Q: How does a binder grip a surface where exposed aromatic rings lie among acidic and basic side chains? That is the problem posed by this site on a BrnT family toxin from Spirochaetales, approached here with a 74-residue minibinder.

Target: MRLDGIDWDDEKNATNKRLHHVDFEDAQYIFWDGNRLEREDKSEGNTSGEERWQTLGMVGKTLFVVYAERGNAKRIITARIATKKERRSYNGYYQIEGEGWTKAT

Starting binder: SIDPSMSVDEQLEELGKIIQKPPPGEKLPREDNRLLNRLVLARINRNIAAALGGDGAAAAAALDDYDDYYYYYQ

A: It has to cover the rings while giving nearby charges suitable partners. At the outset, binder L12, I19 and L36 touch target Y29, and binder I19, P22 and L28 touch target W32. Binder R43 pairs with target D23 and D26, and binder D64 with target K61. All structures and binding effects here are model predictions, and experiments might show something different.

Q: What comes of mutating the binder from K to W at position 17 and L to Y at position 36?

A: Computed binding goes down sharply. Binder W17 still touches target M1, and Y36 reaches target W32 as well as Y29. However, the pose shifts, and binder P22 and N37 lose packing. The added bulk may be responsible, though neither mutation can be singled out.

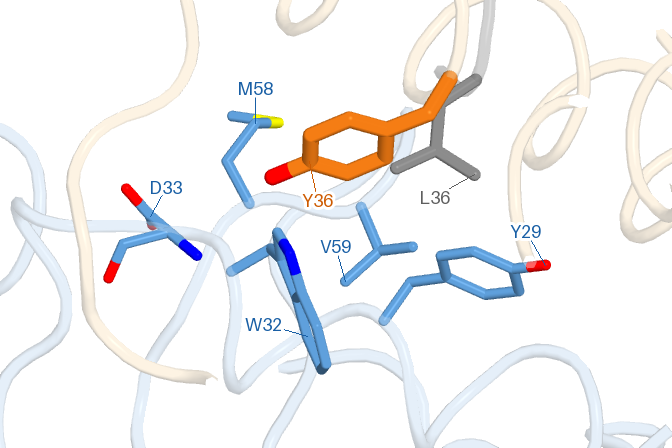
L to Y at position 36 near target Y29 and W32, with the old side chain gray, the new one orange and target residues blue. Dashes in these pictures mark polar contacts in a single prediction; the text goes by what most predictions agree on, which may be fewer bonds.

Q: And D to E at position 64, with D to Y at position 68?

A: This is predicted to bind more tightly and becomes the working design. In helix 3, E64 keeps the salt bridge to target K61, adds one to R87, touches I81 and forms a backbone hydrogen bond with K84. Binder Y68 has no stable contact, so glutamate's longer reach is a plausible explanation, but it is not tested alone.

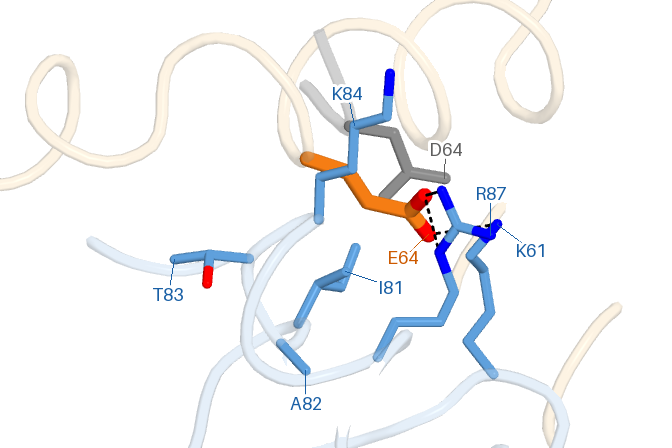
D to E at position 64 near target K61, I81 and R87, with the old binder overlaid on the new pose.

Q: From there, what about L to H at position 12 and N to A at position 47?

A: Computed binding is about level, so neither is kept. In a shifted pose, binder H12 stays against target Y29 and gains a hydrogen bond to D26, while A47 gives up the one to target H21's backbone. These effects may cancel.

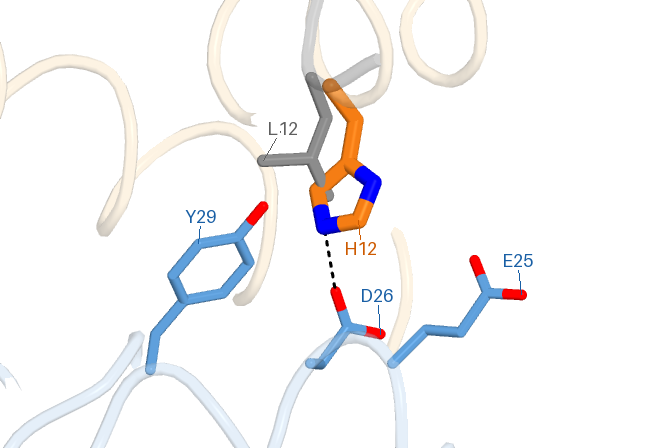
L to H at position 12 beside target E25, D26 and Y29.

Q: How about L to E at position 12 with R to S at position 43?

A: That design is far inferior by the score. Binder E12 leaves target Y29, and S43 offers a hydrogen bond to target D26 in place of the salt bridges to D23 and D26. Either loss could matter.

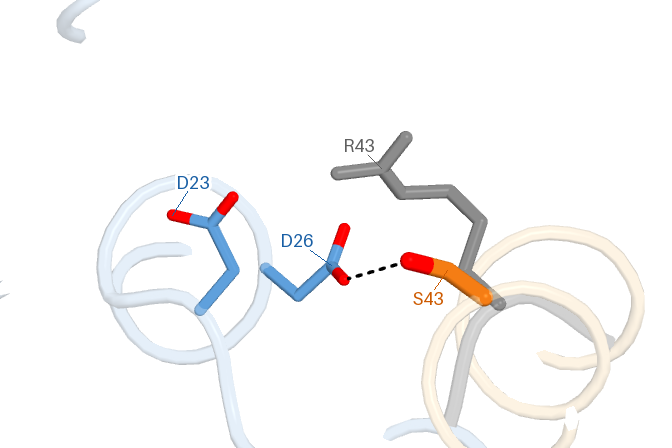
R to S at position 43 facing target D23 and D26.

Q: What does N to Y at position 37 do?

A: It is predicted to diminish binding. On helix 2, N37 rests against target V59 and G60 and hydrogen-bonds to the G60 backbone. Tyrosine keeps that bond but trades V59 for M58 as the pose moves, suggesting that the ring fits less well.

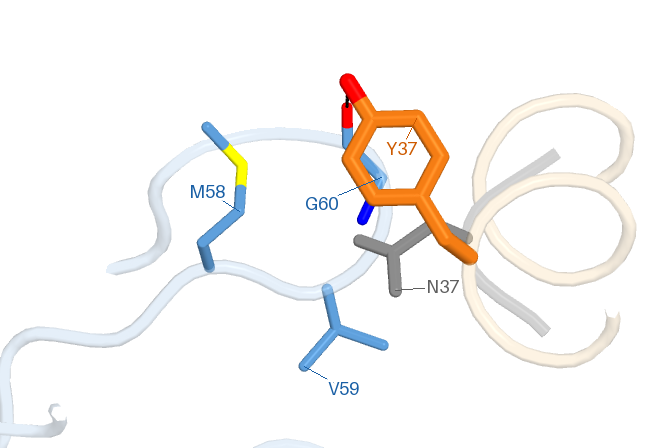
N to Y at position 37 beside target M58, V59 and G60.

Q: And N to E at position 37?

A: Computed binding goes down. Glutamate retains the packing on target V59 and G60 but loses the hydrogen bond, perhaps because it lacks asparagine's amide donor. Binder R43 also loses its bridge to target D23.

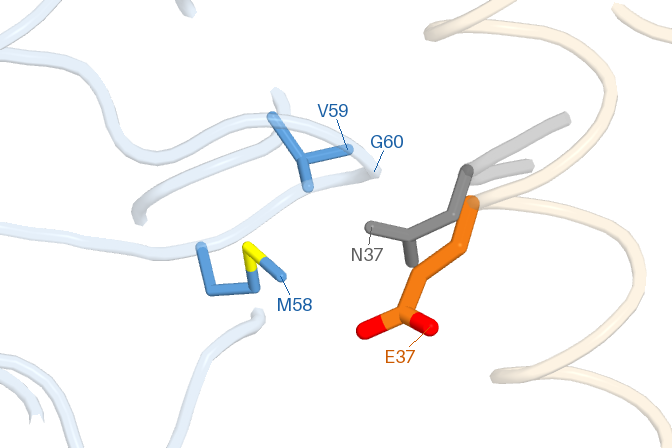
N to E at position 37 near target V59 and G60.

Q: What happens with R to L at position 43?

A: The design is predicted to bind much more weakly. Leucine still touches target D26 but cannot form salt bridges with it or D23. As this mutation stands alone, it suggests that helix 2 needs a positive charge opposite the acidic pair.

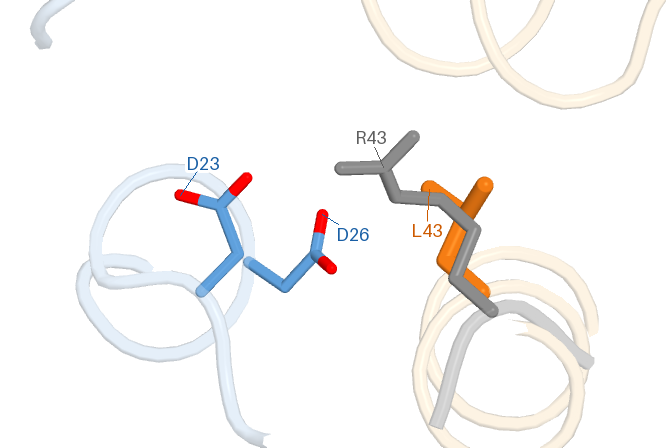
R to L at position 43 opposite target D23 and D26.

Q: What of L to F at position 28 plus V to R at position 40?

A: Computed binding falls steeply. No reliable pose emerges, so the new contacts are unknown. Binder L28 had rested on target W32, and V40 on target D26 and V59. Crowding by the larger replacements is only a guess.

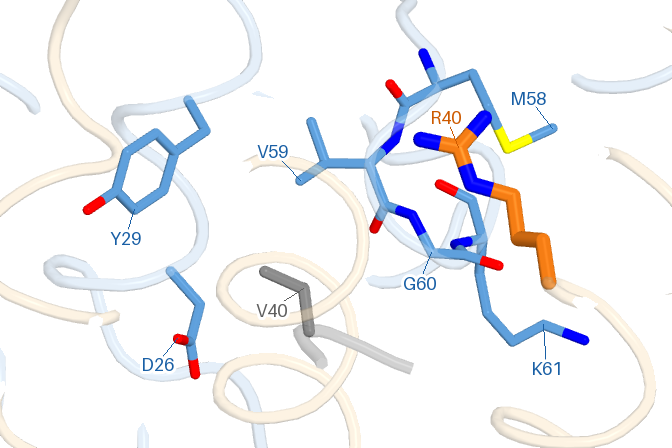
V to R at position 40, overlaid on the earlier pose near target D26, Y29 and V59.

Q: How does L to E at position 28 fare?

A: It is predicted to diminish binding greatly. This loop residue comes away from target W32, as does binder P22. A carboxylate prefers water to a ring face and may unsettle the surrounding loop.

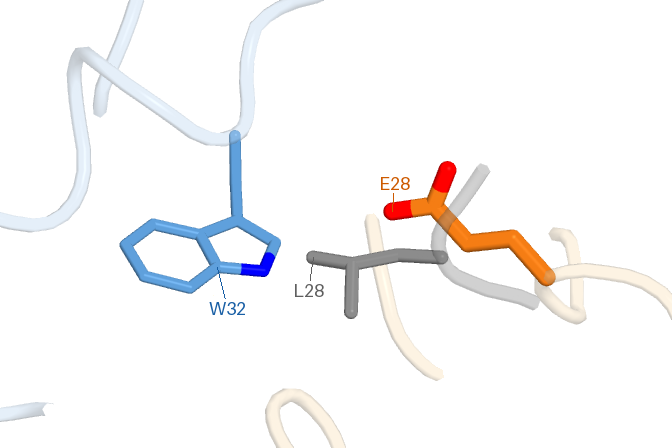
L to E at position 28 near target W32.

Q: And R to Y at position 43, with E to D at position 64?

A: The result is far inferior by the score, with no trustworthy pose to inspect. The pair removes the charge facing target D23 and D26 and shortens the side chain that reached target R87, so both may contribute.

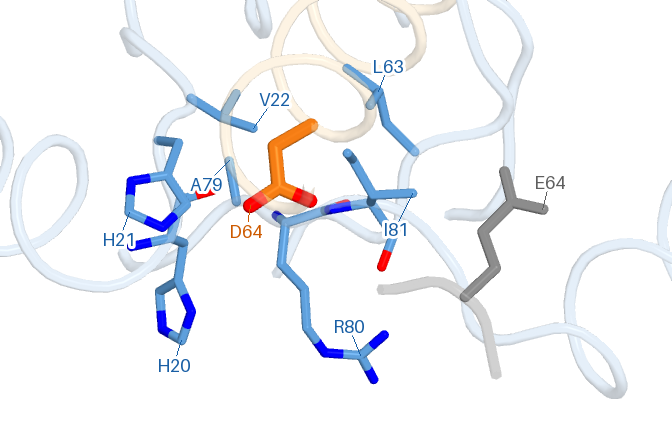
E to D at position 64, overlaid on the earlier pose, with target H21, L63 and I81.

Q: What about E to K at position 13 and L to I at position 28?

A: Computed binding hardly changes, and the working design stays. Neither new residue holds a lasting target contact. Losing the contact between binder position 28 and target W32 is therefore tolerable here, which hints that glutamate's charge was the earlier problem.

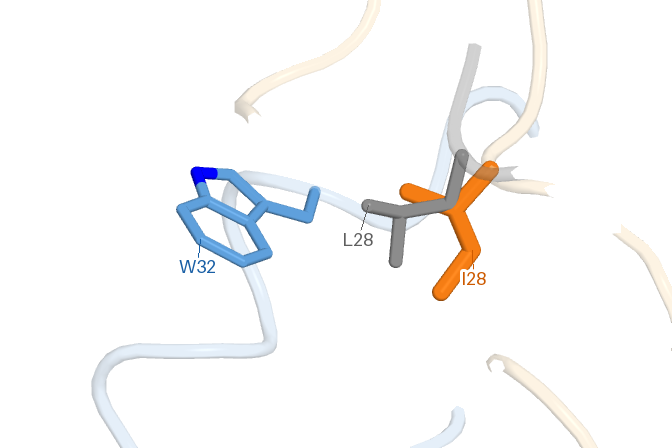
L to I at position 28 near target W32.

Q: Suppose the mutations are L to I at position 36 and L to I at position 41?

A: Predicted binding goes down a long way. Binder I36 touches target Y29 and now W32, and I41 keeps target G60 and K61, so their own contacts do not explain it. Binder L12 and I19 both lose target Y29, however. Isoleucine's branching near the backbone may disturb how the helices sit.

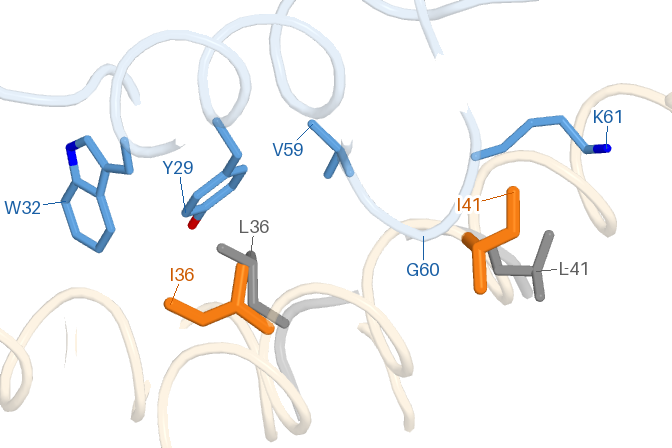
L to I at positions 36 and 41, with target Y29, W32, G60 and K61.

Q: What follows from L to N at position 12 and L to F at position 36?

A: This design is predicted to bind far more weakly, and its placement is uncertain. Both leucines had touched target Y29. Making one polar and the other bulkier may spoil that nonpolar cluster.

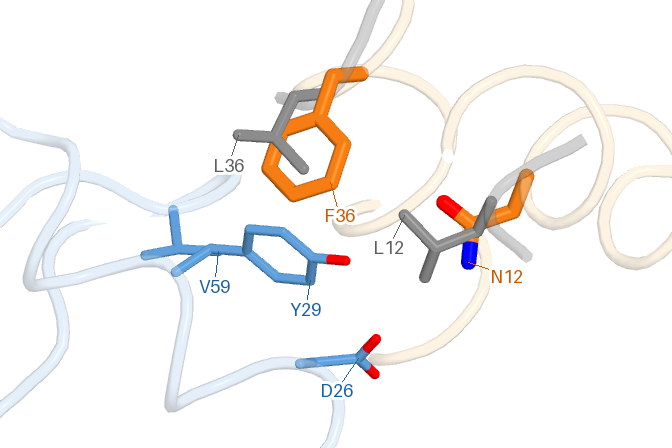
L to N at position 12 and L to F at position 36, overlaid on the earlier pose near target D26, Y29 and V59.

Q: And I to T at position 19, with Y to H at position 70?

A: It is inferior by the score. Binder I19 lay against target Y29 and W32, which the smaller, more polar threonine only grazes. Position 70 has little contact before or after, so position 19 seems the likelier cause, though it is not isolated.

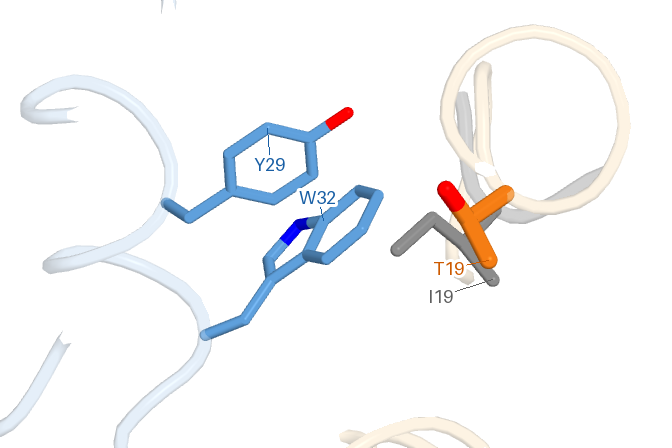
I to T at position 19 beside target Y29 and W32.

Q: What does N to D at position 37 give?

A: Computed binding drops. Aspartate keeps the hydrogen bond to target G60 but loses V59. Of the residues tried here, only asparagine combines that bond with packing on V59, which may explain its advantage.

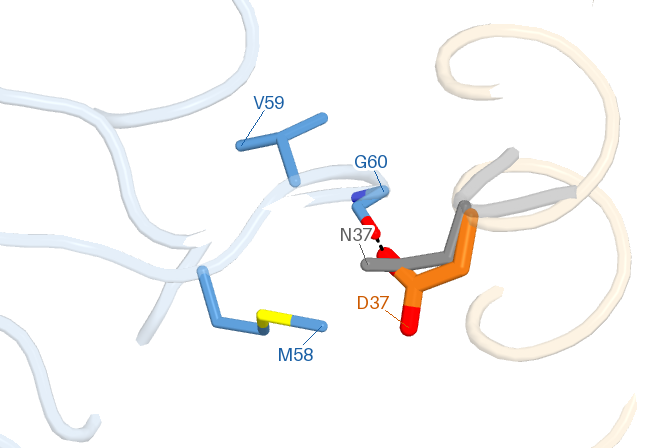
N to D at position 37 beside target M58, V59 and G60.

Q: How about P to R at position 22?

A: This is predicted to boost binding and joins the working design. Proline's packing on target W32 gives way to a hydrogen bond from the R22 backbone. The pose shifts, binder P24 settles on W32, and binder G25 forms a backbone hydrogen bond with target F31. The benefit may come from freeing the loop more than from adding charge.

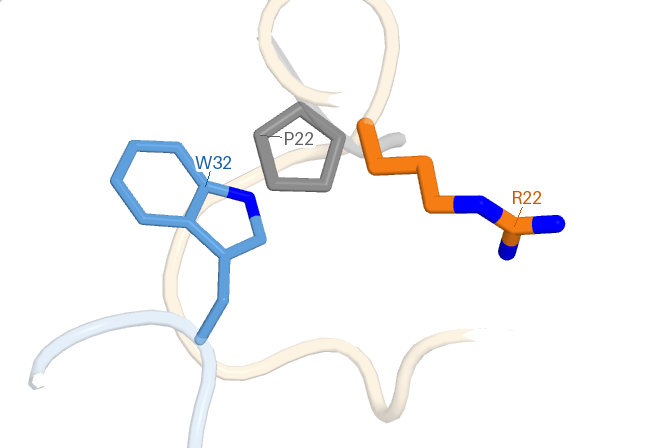
P to R at position 22 next to target W32.

Q: And Q to N at position 20, with P to I at position 23?

A: Computed binding is essentially unchanged, so neither is adopted. Binder N20 keeps target L3 and gains a hydrogen bond to the D4 backbone. Meanwhile, binder positions 22 and 23 lose their backbone bonds to target W32, possibly offsetting that gain.

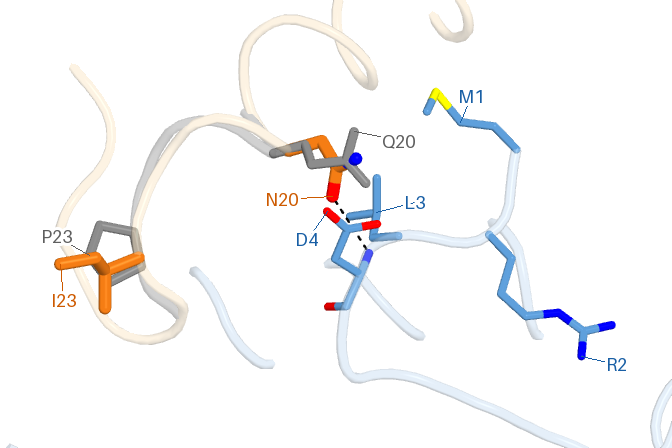
Q to N at position 20 and P to I at position 23, with target M1, R2, L3 and D4.

Q: Which design comes out best overall?

A: The one carrying D to E at position 64, D to Y at position 68 and P to R at position 22. It is predicted to bind more tightly than the start, with a confidently modelled interface.

Its sequence: SIDPSMSVDEQLEELGKIIQKRPPGEKLPREDNRLLNRLVLARINRNIAAALGGDGAAAAAALEDYDYYYYYYQ

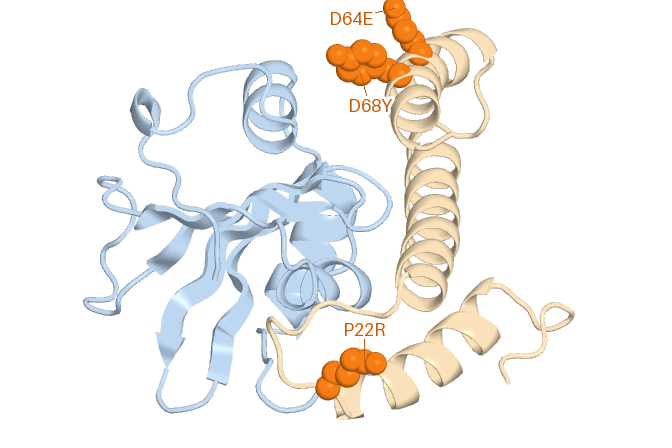
The final complex, with the target pale blue, the binder pale orange and the mutated side chains as orange spheres.

Q: So what does this target want from a binder?

A: The predictions favor nonpolar cover for target Y29 and W32, supplied by binder L12, I19, L28 and L36, along with a loop whose backbone can hydrogen-bond to target F31 and W32. On helix 2, they favor arginine at 43 for target D23 and D26, asparagine at 37 for target V59 and G60, and keeping V40 and L41 alongside.

On helix 3, E64 and Y68 are favored as a pair. In the final model it is Y68 that touches target R87, and E64's earlier contacts are not evident, so the credit remains open.

The predictions argue against removing the charge at binder position 43, placing an acid at 28 or replacing the amide at 37. Bulkier or differently branched residues at 36 also warrant caution, though each came with a second mutation.